# Engineering an Antibody Fv Against an Arm DNA-Binding Domain-Containing Protein

The target was the Arm DNA-binding domain-containing protein of *Apibacter adventoris*.

Target sequence: MHSTFKILFYIKKNAIKSNGKAPIMARITLNGEISQFSVKCEIDPAEWNLKAGKANGRSANAIKLNGLLDILYWVLPVRVSHTPLLISI

Starting heavy (HC) and light (LC) chains, each numbered sequentially: VH: EVKLVESGGDLVKPGGSLKLSCAASGFTFSDDAMSWVRQTPDKRLEWVATIFPRSGSPYYPDSVKGRFTISRDNAKNTLYLQIDSLKSEDTAIYFCARSARYDRSSYWGQGTSVTVSS VL: DIVMTQSPATLSVTPGDRVSLSCRASQTIRDYLHWYQQKSHESPRLLIKFASTLESGIPSRFSGSGSGSDFTLSINSVEPEDVGVYYCQNVYGTRLTFGGGTKLEIK

Folding the sequences together gives this model.
């Protein structure tokens, strides 16, 4: 039986910081088990694409953030139930 | 059904340029990392480019960096490879491939043939 | 780049033999290794993903093992249709290098 695996990136609109930005979170589902953790990044909610789970636009900051999200999704290990992912920008 | 169809391979002279295309269907193209892999006449496989979907960031081996450019057009479901300053060692069959993950398979097209000859 | 070294270069076997093909990475890649089969005049076909996960539609005589830097593809009873070249691929990180291949022949 093969594992099921999903990552969803979202912003925490109920935790907007004093600078007006929201933290970005990852929700990982692996075989029905759910883990959530901070990506350790923040973004203006107006710049977040909810449907696509990424930053809008092509600014240097948007490209850098979206690059981090791609690394989390495509490159890093999927064993989140044993080791939470910690990413610094 | 996943389907990848490469085109644009040709017989070209050294120093020339060529643009390869890969038409994708049967999956949500804009969600996936896509790669080009070439097979040289000695049957060796060489990865030559990957593009990630969120950032559009490309990655290349040192052997082709500066000459190869991968790009994607998500509206057309098409992957591209621009090859500049063609050399005889670029002679190969070029495959378009979707990257595998735990929940999805790798798929390869049939390839398009590039021959670099004087 | 991570160098992938496959051995042997060629393996000649009799139908029914159990065979093992080796792939070694120049550094640890955990279990981030795929195995492909390429038959004459065809595109490569994914056999094994992430070192040991058999791809859907691949016969159960194929299996993969190993982690870190040392990996093995096994065929527990070779069939004539298994003739071809077998490649390993590193999929750890952003640089997705291949091994040189092992040619499997029936004799």
């Amino acid at each position: 039986m093969h594992s099921t695996f999903k990552i969803l990136f979202y912003i925490k609109k109920n935790a907007i910081k004093s600078n007006g930005k929201a933290p970005i979170m990852a929700r990982i589902t692996l075989n029905g088990e759910i883990s959530q953790f901070s990506v350790k990044c923040e973004i203006d909610p107006a710049e977040w694409n909810l449907k696509a789970g990424k930053a809008n636009g092509r600014s240097a900051n948007a490209i850098k953030l979206n690059g981090l999200l791609d690394i989390l999704y495509w490159v890093l290990p999927v064993r989140v139930s044993h080791t939470p992912l910690l990413i610094s920008i | 059904e996943v389907k990848l169809v490469e085109s644009g391979g040709d017989l070209v002279k050294p120093g020339g340029s060529l643009k390869l295309s890969c038409a994708a269907s049967g999956f949500t193209f804009s969600d996936d990392a896509m790669s080009w892999v070439r097979q040289t006449p000695d049957k060796r496989l060489e990865w030559v480019a990957t593009i990630f979907p969120r950032s559009g960031s490309p990655y290349y081996p040192d052997s082709v960096k500066g000459r190869f450019t991968i790009s994607r057009d998500n509206a057309k479901n098409t992957l591209y490879l621009q090859i500049d300053s063609l050399k005889s060692e670029d002679t190969a069959i070029y495959f378009c491939a979707r990257s595998a993950r735990y929940d999805r398979s790798s798929y390869w097209g049939q390839g398009t043939s590039v021959t670099v000859s004087s | 780049d991570i160098v992938m070294t496959q051995s042997p270069a060629t393996l000649s076997v009799t139908p029914g033999d159990r065979v093992s093909l080796s792939c070694r990475a120049s550094q640890t890649i955990r279990d981030y290794l795929h195995w492909y089969q390429q038959k004459s005049h065809e595109s490569p076909r994914l056999l094994i993903k992430f070192a040991s996960t058999l791809e859907s539609g691949i016969p159960s005589r194929f299996s993969g093992s190993g982690s870190g830097s040392d990996f093995t593809l096994s065929i527990n009873s070779v069939e004539p249709e298994d003739v071809g070249v077998y490649y390993c691929q590193n999929v750890y990180g952003t640089r997705l290098t291949f091994g040189g291949g092992t040619k499997l022949e029936i004799k």

All structures were computed, and the binding outcomes are predictions drawn from them rather than measurements.

## Step 1. HC Arg54→Gly / LC Tyr32→Leu

With these substitutions installed, the Fv was predicted to be inferior to the starting design, which remained the running best. HC Arg54 had formed a salt bridge with target Asp70 and lain against Phe9, Leu69 and their neighbours, whereas LC Tyr32 had only grazed the target. Glycine offers neither charge nor bulk, a plausible cause, although the variant could not be placed reliably.

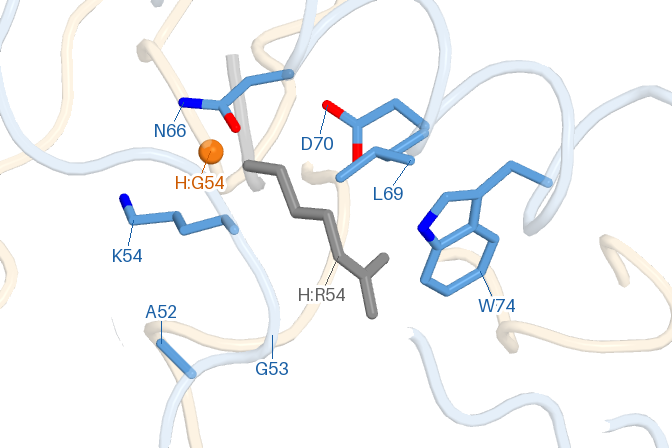
HC Arg54→Gly overlaid on the earlier pose, with the old side chain gray, the new residue orange and target residues, including Asn66 and Asp70, blue. Here and below, any dashes link polar atoms that lie close in one sampled model; a bond that most other predictions lack is treated as absent in the text.

## Step 2. HC Ala33→Gln / HC Ser55→His

Put simply, this pair left predicted binding about as before, and it was not kept. HC Gln33 met target Trp74 as alanine had. HC His55 gave up serine's side-chain hydrogen bond to target Asp70, and the pose shifted. HC Arg54 lost its backbone bond to Asp70 while HC Gly56 gained one, so gains and losses may have balanced.

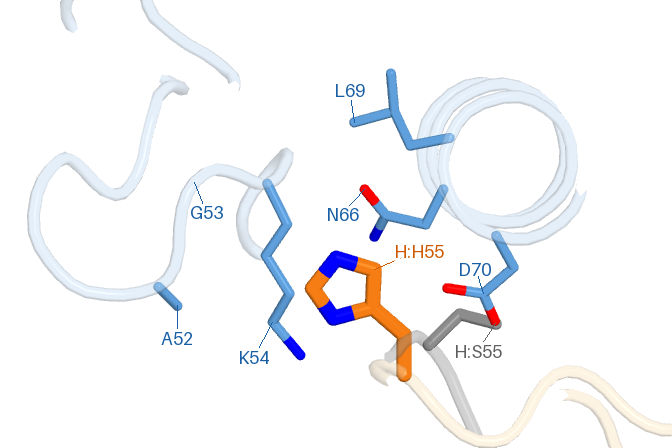
HC Ser55→His near target Lys54 and Asp70, with the old binder overlaid on the new pose.

## Step 3. HC Pro53→His / HC Arg104→Trp

Predicted binding by this variant trailed that of the running best. HC Pro53 had rested against target Asp70, and HC Arg104 had brushed target Trp74. The new aromatic rings may have crowded this helix, but no dependable pose was available to confirm it.

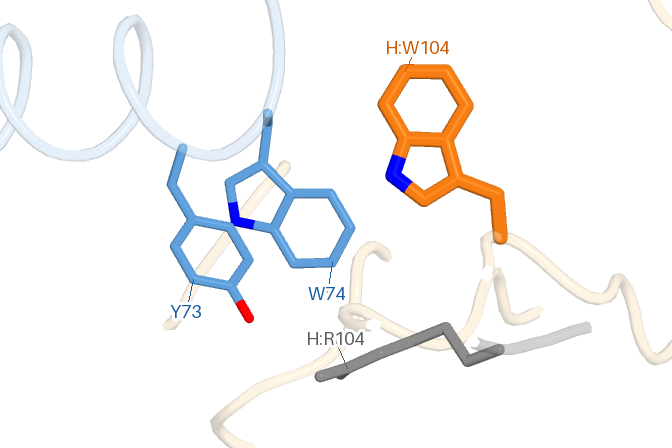
HC Arg104→Trp on the earlier pose, beside target Tyr73 and Trp74.

## Step 4. HC Tyr102→Ala / LC Gly93→Asn

With these changes, the modelled binder held the target about as firmly, and neither was retained. HC Tyr102 had leaned on target Val78, while alanine touched target Phe5 instead. LC position 93 only skimmed target Val75 in either form. The tyrosine ring apparently contributed little in this pose.

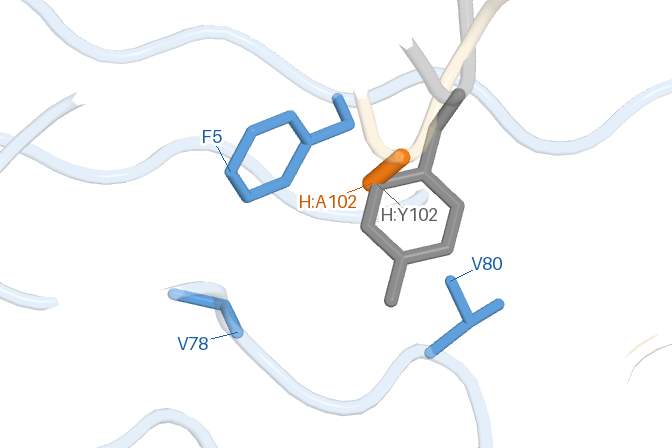
HC Tyr102→Ala with target Phe5, Val78 and Val80.

## Step 5. HC Ala33→Glu / HC Tyr102→Thr

Swapping in this pair gave a far weaker predicted binder. The original residues had contacted target Trp74 and Val78, respectively, and the variant found no convincing pose. Since HC Gln33 and Ala102 had been tolerated, a negative charge beside the tryptophan was the likelier culprit, though threonine could not be excluded.

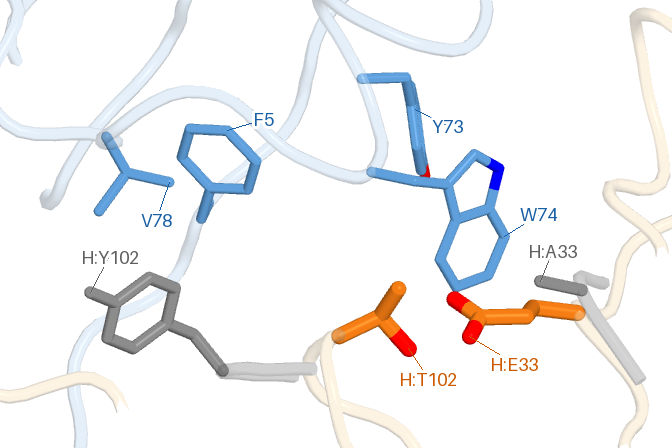
HC Ala33→Glu / HC Tyr102→Thr on the earlier pose, near target Trp74 and Val78.

## Step 6. HC Arg54→Val / HC Arg104→Trp

With both arginines replaced, the Fv was computed to be an inferior binder. Its placement was uncertain, but short, nonpolar valine could not have reproduced the salt bridge from HC Arg54 to target Asp70. HC Trp104, also present in step 3, may have shared the blame.

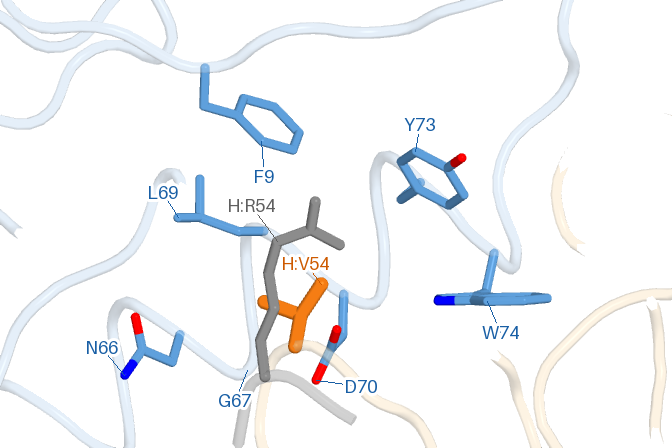
HC Arg54→Val on the earlier pose, near target Phe9, Leu69 and Asp70.

## Step 7. HC Pro53→Ala / HC Arg101→Tyr

These substitutions were predicted to make the binder stick far less tightly. HC Arg101 had stretched along target Phe5, Tyr73 and Trp74, hydrogen-bonding to the Tyr73 backbone. A rigid tyrosine probably could not mimic that flexible donor, but the pose was unresolved and the lost proline may also have mattered.

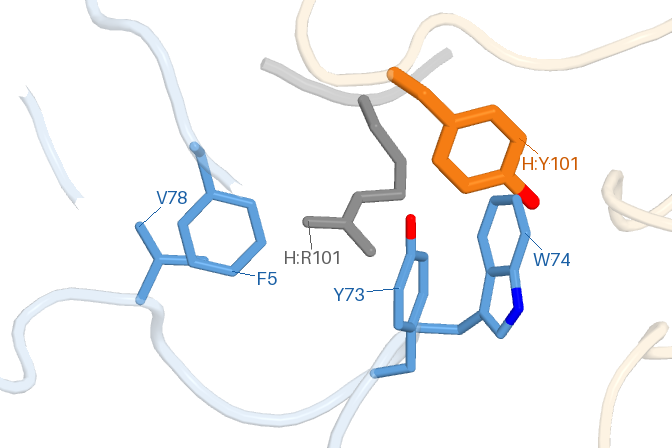
HC Arg101→Tyr on the earlier pose, near target Phe5, Tyr73 and Trp74.

## Step 8. HC Pro53→Ala / LC Asp31→Glu

Computed binding fell below that of the running best. LC Glu31 kept aspartate's charge yet lost its salt bridge to target Arg79, suggesting that length mattered. HC Ala53 scarcely reached target Asp70, and HC Arg54 lost its salt bridge there, perhaps because proline had braced the loop.

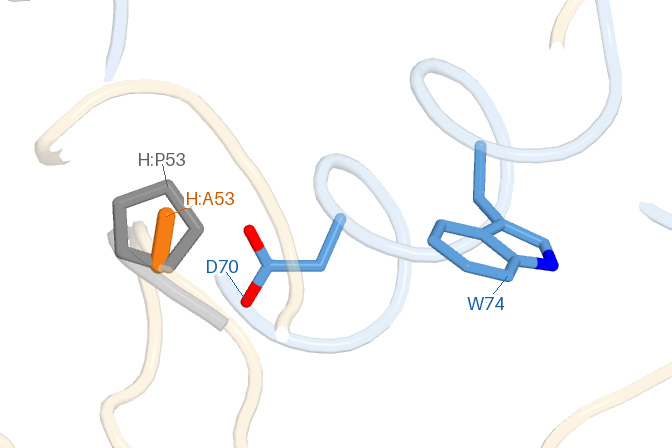
HC Pro53→Ala with target Asp70 and Trp74.

## Step 9. LC Arg30→Leu / LC Tyr32→Asn

With this pair, the binder was predicted to hold the target far more firmly, and it became the running best. LC Arg30 had made no lasting contact, whereas leucine lightly touched target Pro77, Val78, Arg79 and Leu85. LC Asn32 settled against target Pro77 and hydrogen-bonded to the Val78 backbone, where tyrosine had merely grazed the loop.

The pose also shifted, letting HC Arg54 bond to the backbone of target Gly53. Removing a positive charge near target Arg79 may have eased the approach to this largely nonpolar loop, although the step did not separate the two substitutions.

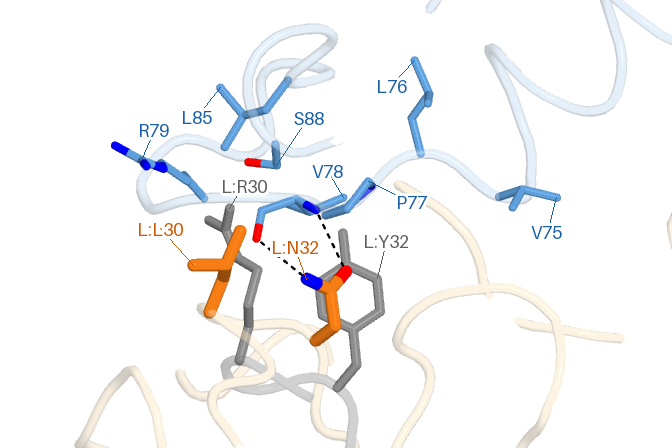
LC Arg30→Leu / LC Tyr32→Asn with target Pro77, Val78, Arg79 and Leu85.

## Step 10. HC Arg54→Gly / HC Tyr102→Glu

Introducing these into the new running best left a much weaker predicted binder. In the shifted pose, HC Tyr102 had nestled among target Phe5, Ile7, Tyr73 and Val78, a hydrophobic patch presumably unsuited to glutamate. Glycine also removed the charged partner of target Asp70. No trustworthy pose emerged.

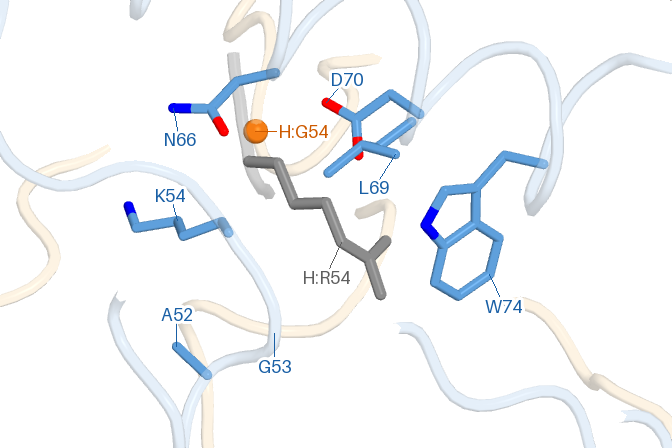
HC Arg54→Gly on the earlier pose, near target Gly53, Leu69 and Asp70.

## Step 11. HC Tyr102→Ala / LC Tyr92→Lys

With these installed, the Fv was expected to be an inferior binder. HC Ala102 kept only a faint contact with target Val78, LC Lys92 lost tyrosine's contact with target Pro77, and HC Arg104 no longer packed against target Tyr73 and Trp74. Alanine had been tolerated in step 4, so either the ring now mattered more or the lysine was responsible.

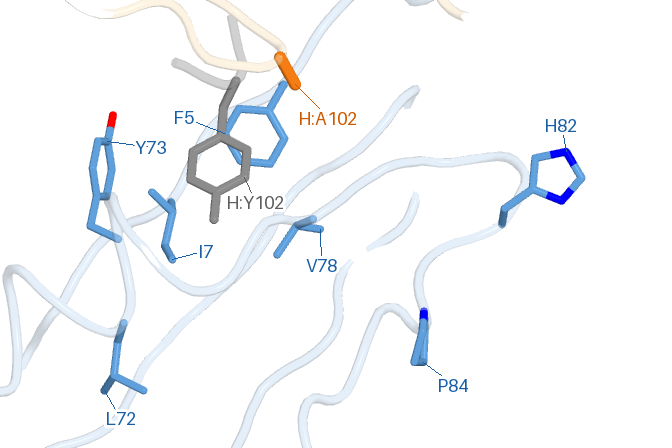
HC Tyr102→Ala with target Phe5, Ile7, Tyr73 and Val78.

## Step 12. HC Tyr102→Phe / LC Asp31→Val

In short, this pair made the modelled binder stick less tightly. HC Phe102 still met target Phe5 and Val78, but not Ile7 or Tyr73. LC Asp31 had hydrogen-bonded to the target backbone at Val78 and Val80, whereas valine simply rested against Arg79. Either missing polar group could have contributed.

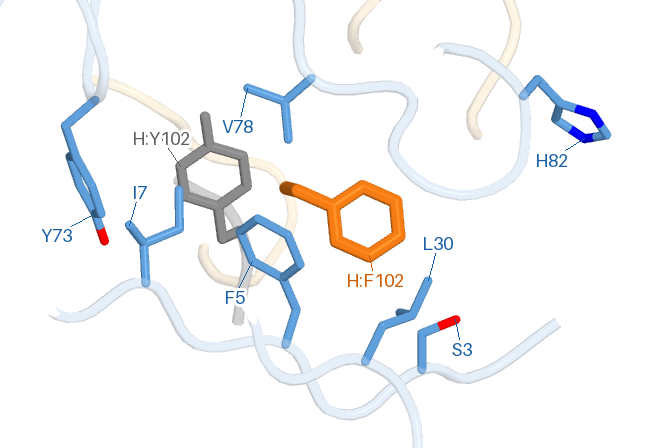
HC Tyr102→Phe with target Phe5, Ile7, Tyr73 and Val78.

## Step 13. HC Pro53→Gly / HC Arg101→Asp

This variant's predicted binding lagged far behind that of the running best. HC Arg101 had bonded to the backbone of target Tyr73 and Leu76, and an aspartate side chain cannot ordinarily donate such bonds. Glycine removed the proline ring lying against target Trp74 and may have loosened the binder's loop. Without a reliable pose, both explanations remained tentative.

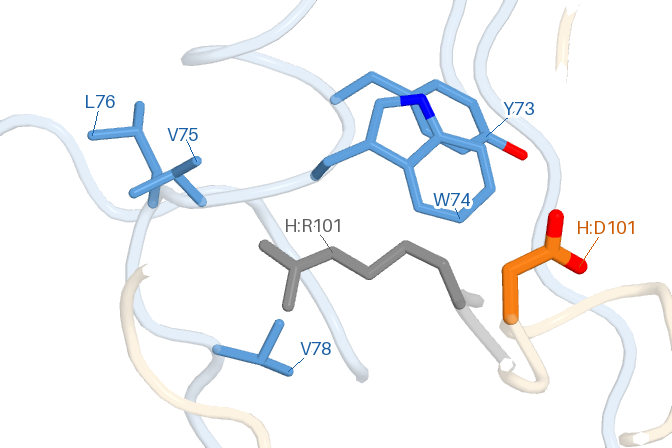
HC Arg101→Asp on the earlier pose, near target Tyr73, Trp74 and Leu76.

## Step 14. LC Asn32→Asp / LC Thr94→Val

With these substitutions, the binder was computed to hold the target far less firmly. LC Asp32 gained a salt bridge to target Arg79 but surrendered asparagine's packing and its bond to the Val78 backbone. LC Val94 lost threonine's contact with target Val75, and HC Arg54 and Arg101 also shed bonds to the target backbone. The new charge pair apparently could not offset these losses.

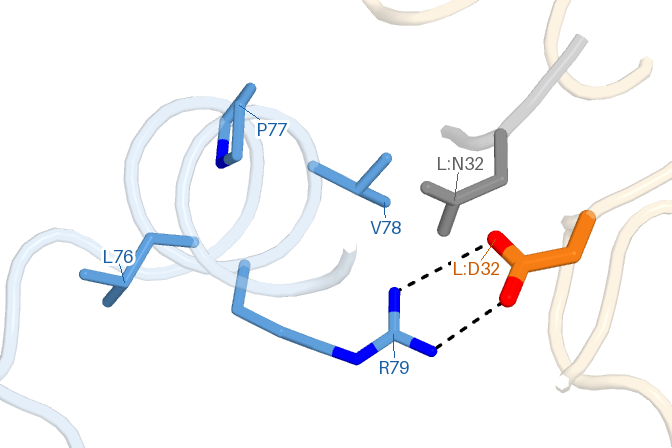
LC Asn32→Asp with target Pro77, Val78 and Arg79.

## Step 15. LC Asn32→Tyr / LC Ser56→Pro

Swapping in this pair produced a stronger predicted binder, which became the running best. The restored LC Tyr32 now lay against target Pro77 and Arg79 and bonded to the backbone of Val78 and Arg79. HC Arg101 and Tyr102 gained bonds to the backbone of target Trp74 and Leu76, respectively. LC Ser56 had brushed target His2, but proline made no persistent contact, leaving its role unexplained.

Tyrosine's return suggested that the gain in step 9 had owed more to LC Leu30 than to asparagine.

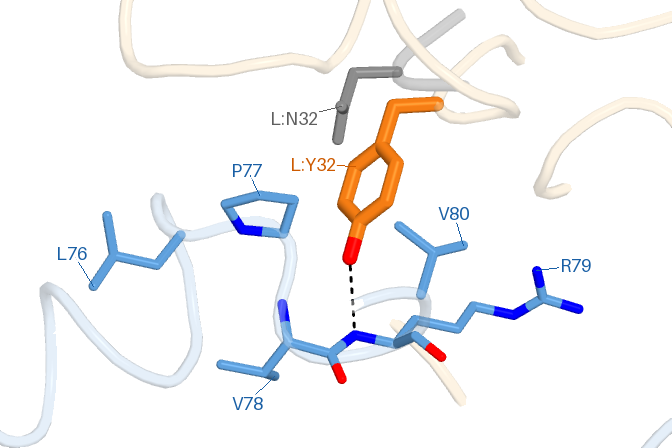
LC Asn32→Tyr with target Pro77, Val78 and Arg79.

## Step 16. HC Asp31→Ser / HC Tyr102→Arg

With both in place, the Fv was predicted to be a far inferior binder. HC position 31 remained peripheral, but HC Arg102 only grazed target Ser3 and Phe5, abandoning tyrosine's packing and hydrogen bond. Neighbouring HC Arg101 and Asp103 lost bonds to the target backbone too. As in step 10, a charged residue seemed poorly matched to the hydrophobic patch.

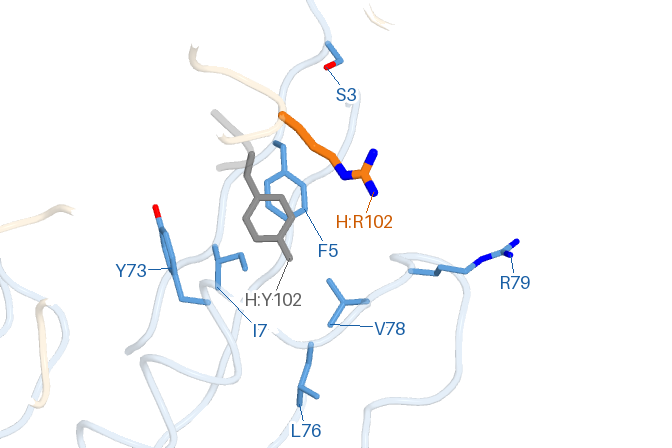
HC Tyr102→Arg with target Ser3, Phe5, Ile7 and Tyr73.

## The Resulting Design

The overall best came from step 15 and was predicted to bind far better than the start. Its only net changes were LC Arg30→Leu / LC Ser56→Pro.

Final sequence: VH: EVKLVESGGDLVKPGGSLKLSCAASGFTFSDDAMSWVRQTPDKRLEWVATIFPRSGSPYYPDSVKGRFTISRDNAKNTLYLQIDSLKSEDTAIYFCARSARYDRSSYWGQGTSVTVSS VL: DIVMTQSPATLSVTPGDRVSLSCRASQTILDYLHWYQQKSHESPRLLIKFASTLEPGIPSRFSGSGSGSDFTLSINSVEPEDVGVYYCQNVYGTRLTFGGGTKLEIK

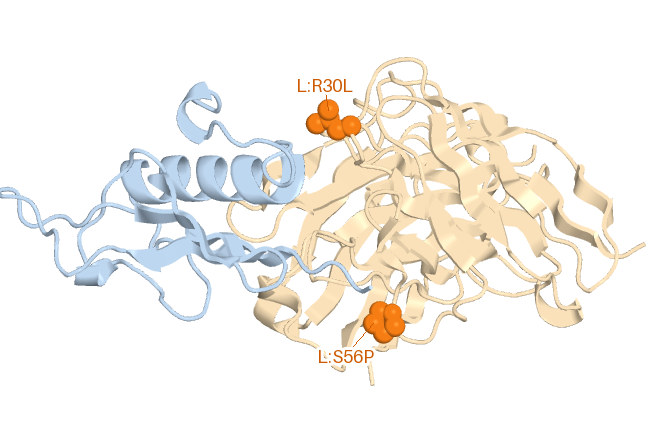
The final complex, with the target pale blue, the binder pale orange and the side chains that differ from the start as orange spheres.

## What This Target Wants From a Binder

Because substitutions came in pairs, preferences at single positions remained inferences. Along the target helix, the predictions favored a long, positive side chain at HC 54 to pair with target Asp70, supported by HC Pro53. They also favored HC Arg101 as a donor to the target backbone. HC Phe52 and Arg104 helped enclose target Trp74, as did an uncharged residue at HC 33. In the final pose, tyrosine suited HC 102, combining hydrophobic packing with a hydrogen bond.

Along the target loop from Pro77 to Val80, the predictions favored nonpolar leucine over arginine at LC 30, a short acid at LC 31, and a neutral hydrogen-bond donor, tyrosine or asparagine, at LC 32. LC Tyr92 and Thr94 added packing against target Pro77 and Val75.

The predictions disfavored replacing the interface arginines of the HC or its Pro53, placing acids at HC 33 or LC 32, and putting either charge at HC 102.